This site poses the problem of covering a greasy surface with a polar border. On the target, a CLASP N-terminal domain-containing protein from Suillineae, neighboring helices present leucines, isoleucines and alanines, with arginines, serines and a glutamate nearby. A binder must bury the nonpolar patch without stranding polar groups away from water.

Target sequence: MVAGIRSLSRPINHAMNSERSRLSGSAIELVNALLAGLGSSFEPLVSLFMPTLLGLCGRTNKVFTSRAKACILAVIENTQLPSILPYLADSLTQKSAFLRLVAAEGVLACLNCFNPPDIEKDTRARLIEDVIKLTARDASADVRRAGKMIFEAYKALLPDRVERLVPKDSTHDIHC

Starting design, a 71-residue minibinder: MRERLYEALRRFARDMTGLPVEFEEDGDVITVRMRGDERRVRAGADENVELVKAVLELVFAEDPSVELAFD

All structures and binding changes here come from computation, not experiment. Every swap is in the binder, and each variant is compared with the running best, initially the starting design.

## Variant 1

What does p.Leu5Tyr/p.Asp15Glu/p.Leu68Val do in helices 1 and 3?

Result: Predicted binding is essentially unchanged, so the starting design stays. Like the leucine before it, binder Tyr5 rests on target Ala33, and it adds a hydrogen bond to that residue's backbone. The longer Glu15 forms salt bridges with target Arg20 and Arg22 but gives up the aspartate's hydrogen bond to target Ser26. Binder position 68 has no lasting contact either way. Gains and losses may cancel.

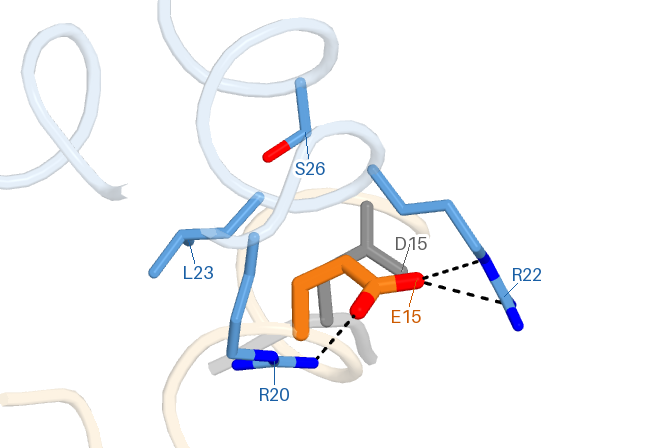
The p.Asp15Glu swap, with the old side chain in gray, the new one in orange, and target Arg20, Arg22, Leu23 and Ser26 in blue. Only one of the repeated predictions is pictured each time, with dashes for its possible hydrogen bonds; some don't hold up in repeat predictions, and the text doesn't count them.

## Variant 2

How does helix 1 respond to p.Arg4Tyr/p.Leu9Trp/p.Arg11Leu?

Result: The variant is expected to be a much weaker binder and is dropped. It has no reliable placement on the target. In the running best, binder Leu9 lies against target Leu30, while binder Arg4 and Arg11 only graze the area around target Glu29. Tryptophan may be too bulky, or the two positive charges may be missed, but these effects cannot be separated.

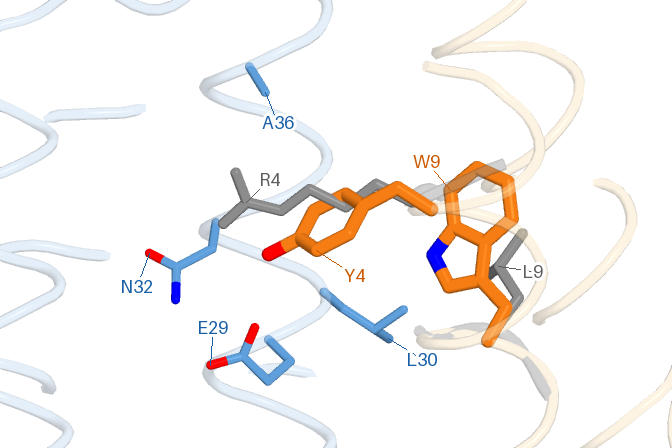
The p.Arg4Tyr and p.Leu9Trp swaps, overlaid on the earlier design's pose, with target Glu29, Leu30, Asn32 and Ala36.

## Variant 3

What follows from p.Asn48Gly/p.Val52Ile/p.Leu56Met in helix 2?

Result: These swaps are predicted to impair binding and are not kept. Binder Ile52 retains the valine's contact with target Leu34 and also reaches target Ile5. Met56 covers target Leu8 and Ile12, as leucine does, and Gly48 loses the asparagine's faint contacts. Elsewhere, binder Phe12 parts from target Ala15, and binder Lys53 from target Leu8. The reshaped helix may seat less well, though no single swap can be blamed.

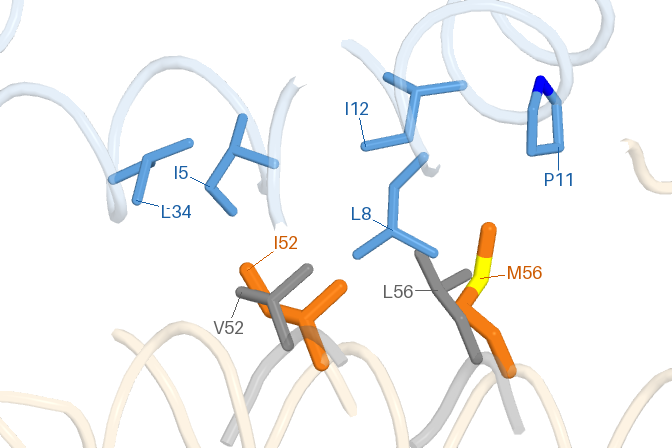
The p.Val52Ile and p.Leu56Met swaps, with target Ile5, Leu8, Pro11, Ile12 and Leu34.

## Variant 4

What is the effect of p.Phe70Tyr, which adds a hydroxyl in helix 3?

Result: By the score, the variant is level with the running best, which stays. Binder Phe70 touches target Arg20, whereas Tyr70 has no consistent partner. That contact seems to contribute little.

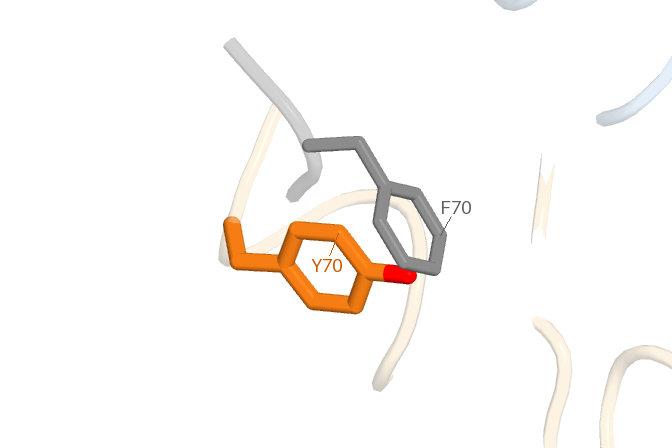
The p.Phe70Tyr swap, with the old binder overlaid on the new pose and no target residue near enough to draw.

## Variant 5

What happens with p.Phe12Asp in helix 1?

Result: This swap is predicted to destabilize the complex severely and is discarded. Binder Phe12 spreads across target Ala15, Leu23, Ala27 and Leu30, but with aspartate no dependable binding arrangement emerges. A short carboxylate probably leaves this nonpolar hollow unfilled and is costly to strip of water.

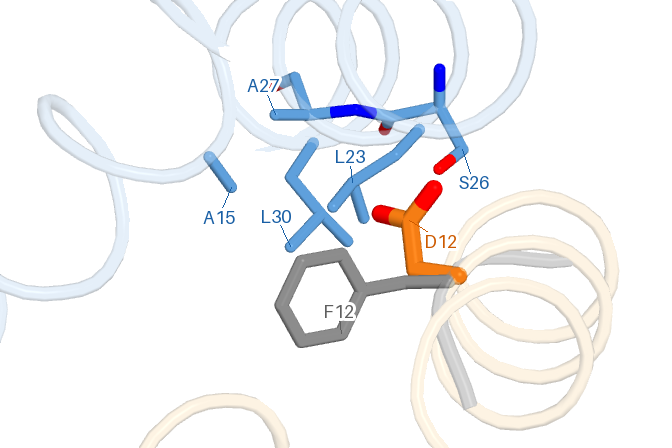
The p.Phe12Asp swap, overlaid on the earlier design's pose, with target Ala15, Leu23, Ser26, Ala27 and Leu30.

## Variant 6

How does p.Leu56Asn in helix 2 fare?

Result: It is predicted to boost binding greatly, and the variant becomes the running best. Binder Leu56 lies on target Leu8 and Ile12, while Asn56 hydrogen-bonds to the backbone of target Leu8 and sits against target Pro11. Proline has no backbone NH, so it leaves a carbonyl in the preceding turn short of a partner, which an amide could plausibly supply.

The change also reaches helix 1. Binder Phe12 trades target Leu23 for Ile12, and binder Arg4 now meets target Ala33 and forms a salt bridge with target Glu29. The benefit may thus extend beyond one hydrogen bond.

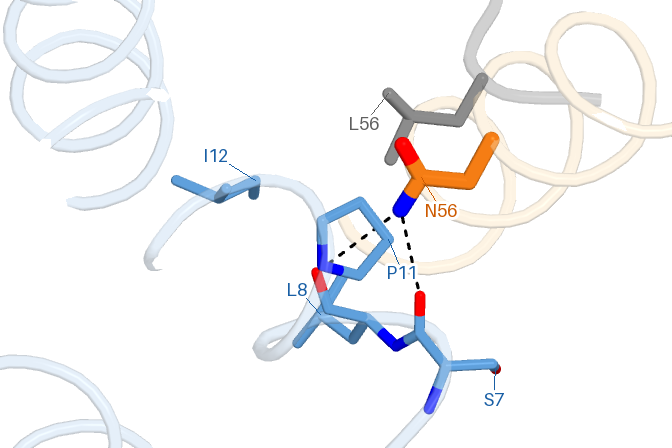
The p.Leu56Asn swap, with target Ser7, Leu8, Pro11 and Ile12.

## Variant 7

With Asn56 carried forward, what does p.Leu9Glu do in helix 1?

Result: A far weaker binder is expected, and Leu9 stays. Binder Leu9 makes a nonpolar contact with target Leu30, whereas the glutamate variant cannot be positioned with confidence. Since the variant containing tryptophan also fares poorly, this spot probably favors a nonpolar side chain of moderate size.

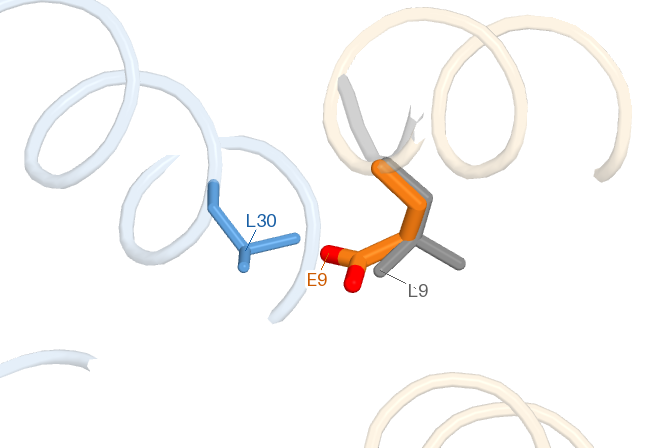
The p.Leu9Glu swap, overlaid on the earlier design's pose, with target Leu30.

## Variant 8

What comes of p.Arg4Trp near the start of helix 1?

Result: The swap is predicted to diminish binding sharply and is set aside. Binder Arg4 pairs with target Glu29 and leans on target Asn32 and Ala33. Trp4 instead lies over target Ala33, Ala36 and Gly37, with no salt bridge. Three other contacts disappear: binder Ala8 with target Glu29, binder Phe12 with target Ile12, and binder Lys53 with target Gly4. The ring's new packing apparently cannot make up for these losses.

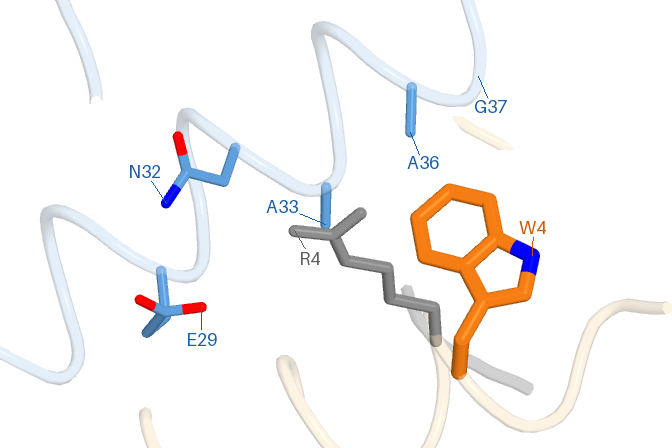
The p.Arg4Trp swap, with target Glu29, Asn32, Ala33, Ala36 and Gly37.

## Variant 9

How does p.Arg4Phe/p.Asp15Lys/p.Lys53Met play out across helices 1 and 2?

Result: The variant is far inferior by the score and is not adopted. Its placement is too uncertain to give new contacts. Phe4 cannot form the salt bridge to target Glu29, and Met53 replaces a lysine resting on target Gly4 and Leu8. Binder Asp15 hydrogen-bonds to target Ser26 and, through backbone, to target Arg20. Lysine there may be repelled by target Arg20 and Arg22, but that swap is not tested alone.

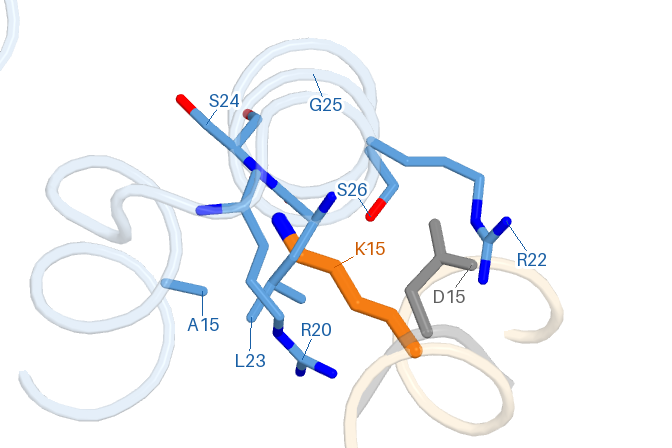
The p.Asp15Lys swap, overlaid on the earlier design's pose, with target residues including Arg20, Arg22, Leu23 and Ser26.

## Variant 10

What does p.Asn48Gly do by itself in helix 2?

Result: It is predicted to leave binding about the same, so Asn48 remains. In the running best, this asparagine hydrogen-bonds to the backbone of target Gly37, while glycine only brushes target Leu34. The bond seems dispensable, perhaps because water can replace it at the edge of the site.

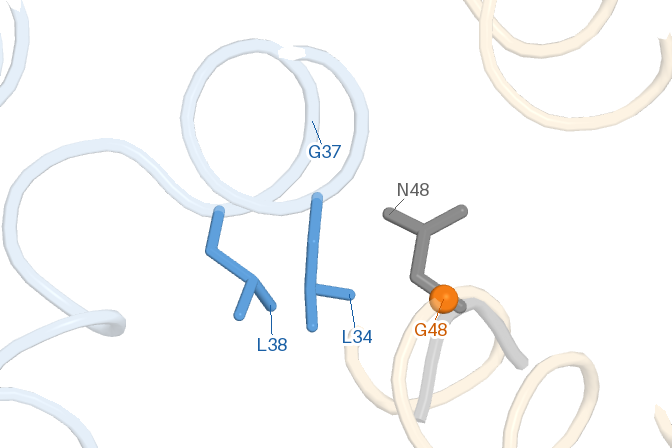
The p.Asn48Gly swap, with target Leu34, Gly37 and Leu38.

## Variant 11

What is the outcome of p.Ala8Ile/p.Val52Lys/p.Asp71Glu, in helix 1, helix 2 and the tail?

Result: Together these swaps are predicted to destabilize the complex greatly, and none is kept. No trustworthy bound structure emerges. Binder Ala8 fits against target Glu29 and Leu30, binder Val52 sits among target Leu8, Leu30 and Leu34, and binder Asp71 has no regular contact. Crowding by Ile8 and burial of the charge on Lys52 are both plausible causes.

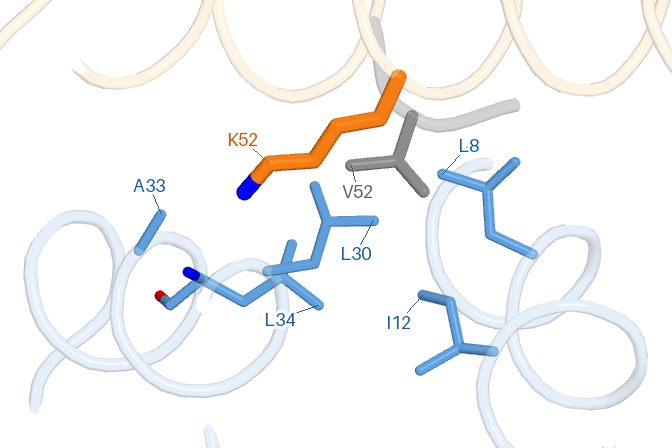
The p.Val52Lys swap, with target Leu8, Ile12, Leu30, Ala33 and Leu34.

## Variant 12

How does p.Lys53Arg in helix 2 compare?

Result: The variant is expected to be about as strong a binder, and Lys53 stays. The lysine touches target Gly4 and Leu8. Arginine keeps the Gly4 contact and adds a hydrogen bond to its backbone, but leaves Leu8. Either long, basic side chain appears to suit this position.

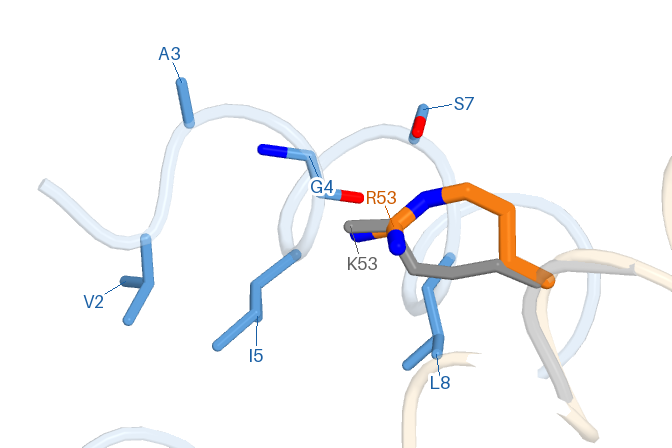
The p.Lys53Arg swap, with target residues including Gly4, Ile5, Ser7 and Leu8.

## Variant 13

What does p.Arg4Gln/p.Arg11Ser/p.Phe12Ile do to helix 1?

Result: The combination is predicted to impair binding heavily and is dropped. The model finds no convincing way to seat it. Neutral Gln4 cannot make a salt bridge with target Glu29, and isoleucine may be too small to replace the binder's Phe12 ring across target Ile12, Ala15, Ala27 and Leu30. Binder Arg11 only skims target Ser26, making its replacement a less obvious suspect.

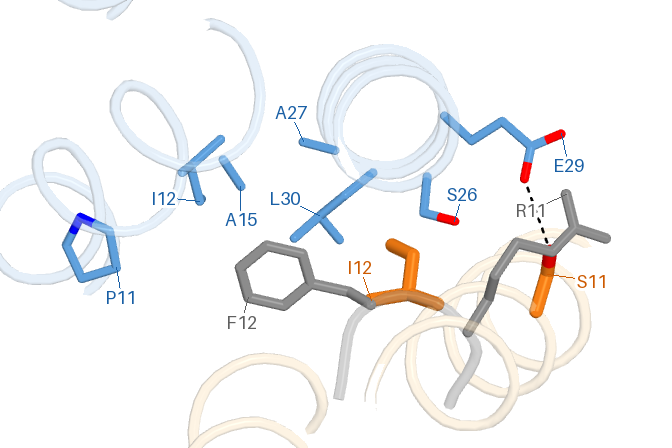
The p.Phe12Ile and p.Arg11Ser swaps, with target residues including Ile12, Ala15, Ser26, Ala27 and Leu30.

## Variant 14

What happens with p.Phe12Met/p.Asn56Asp/p.Asp71Glu, in helix 1, helix 2 and the tail?

Result: This variant is predicted to diminish binding greatly, so the running best stands. Binder Met12 reaches only target Ser26 and Ala27, abandoning the ring's contacts with target Ile12, Ala15 and Leu30. Asp56 has no lasting contact, consistent with a carboxylate being unable to donate a hydrogen bond to a backbone carbonyl. Binder Val52 also loses target Leu34, and binder Lys53 loses target Gly4 and Leu8. Position 71 remains uninvolved, so either or both of the other swaps may be responsible.

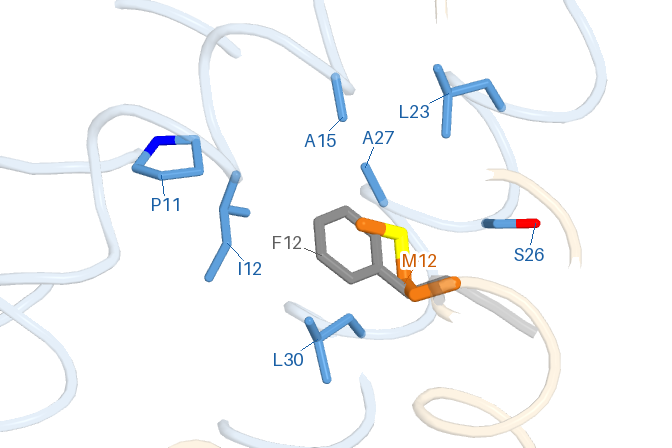
The p.Phe12Met swap, with target residues including Ile12, Ala15, Ser26, Ala27 and Leu30.

## Variant 15

How does p.Thr17Val/p.Asn48His/p.Phe70Tyr fare, with one swap in each helix?

Result: The variant is superior by the score and becomes the running best. Binder His48 exchanges the asparagine's hydrogen bond for packing against target Gly37 and Leu38. Tyr70 touches target Arg10 and Pro11, where phenylalanine touches Pro11 and His14. Target Pro11 also gains binder Phe12 as a neighbor and loses binder Phe60. Position 17 has no steady contact before or after. Broader packing may help, but no swap earns individual credit, and p.Phe70Tyr alone is neutral in the starting design.

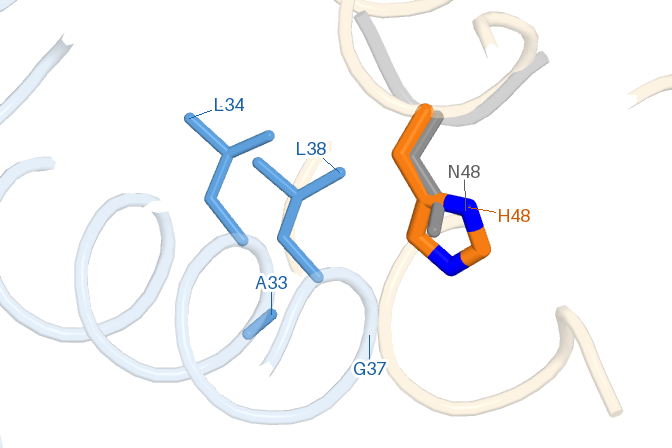
The p.Asn48His swap, with target Ala33, Leu34, Gly37 and Leu38.

## The overall best

The best design is variant 15, which carries p.Thr17Val/p.Asn48His/p.Leu56Asn/p.Phe70Tyr. It is expected to be a much stronger binder than the starting design, and its interface is modelled with confidence.

Final sequence: MRERLYEALRRFARDMVGLPVEFEEDGDVITVRMRGDERRVRAGADEHVELVKAVNELVFAEDPSVELAYD

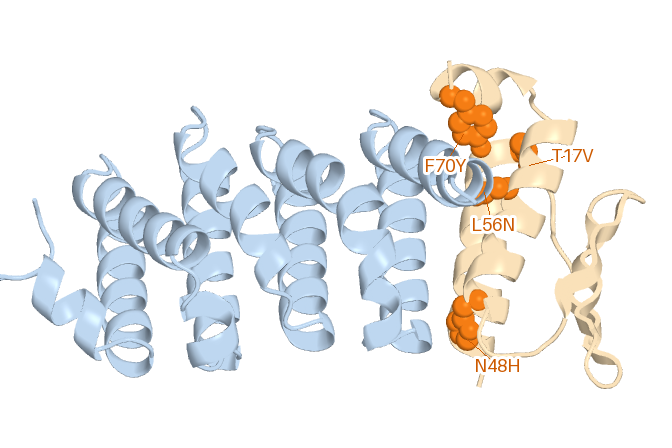
The whole final complex, with the target in pale blue, the binder in pale orange, and side chains that differ from the start as orange spheres.

## What this target wants

The predictions favor a nonpolar center built around target Leu30. Binder Phe12 supplies a broad ring, Leu9 a medium-sized aliphatic chain, and Ala8 and Val52 compact neighbors. Acidic residues at binder positions 9 and 12 are the clearest things to avoid. Evidence against Ile or Met at 12, Ile at 8 and Lys at 52 comes only from combined swaps.

Around that center, the predictions favor well-placed polar groups: a neutral amide at binder position 56 for the target backbone at Ser7 and Leu8, and arginine rather than an aromatic ring at position 4, beside target Glu29. An acidic residue appears to suit binder position 15, near target Arg20, Arg22 and Ser26. The edges look more tolerant, accepting Lys or Arg at binder position 53, Phe or Tyr at 70, and Asn, Gly or His at 48, with Tyr70 and His48 present in the best design.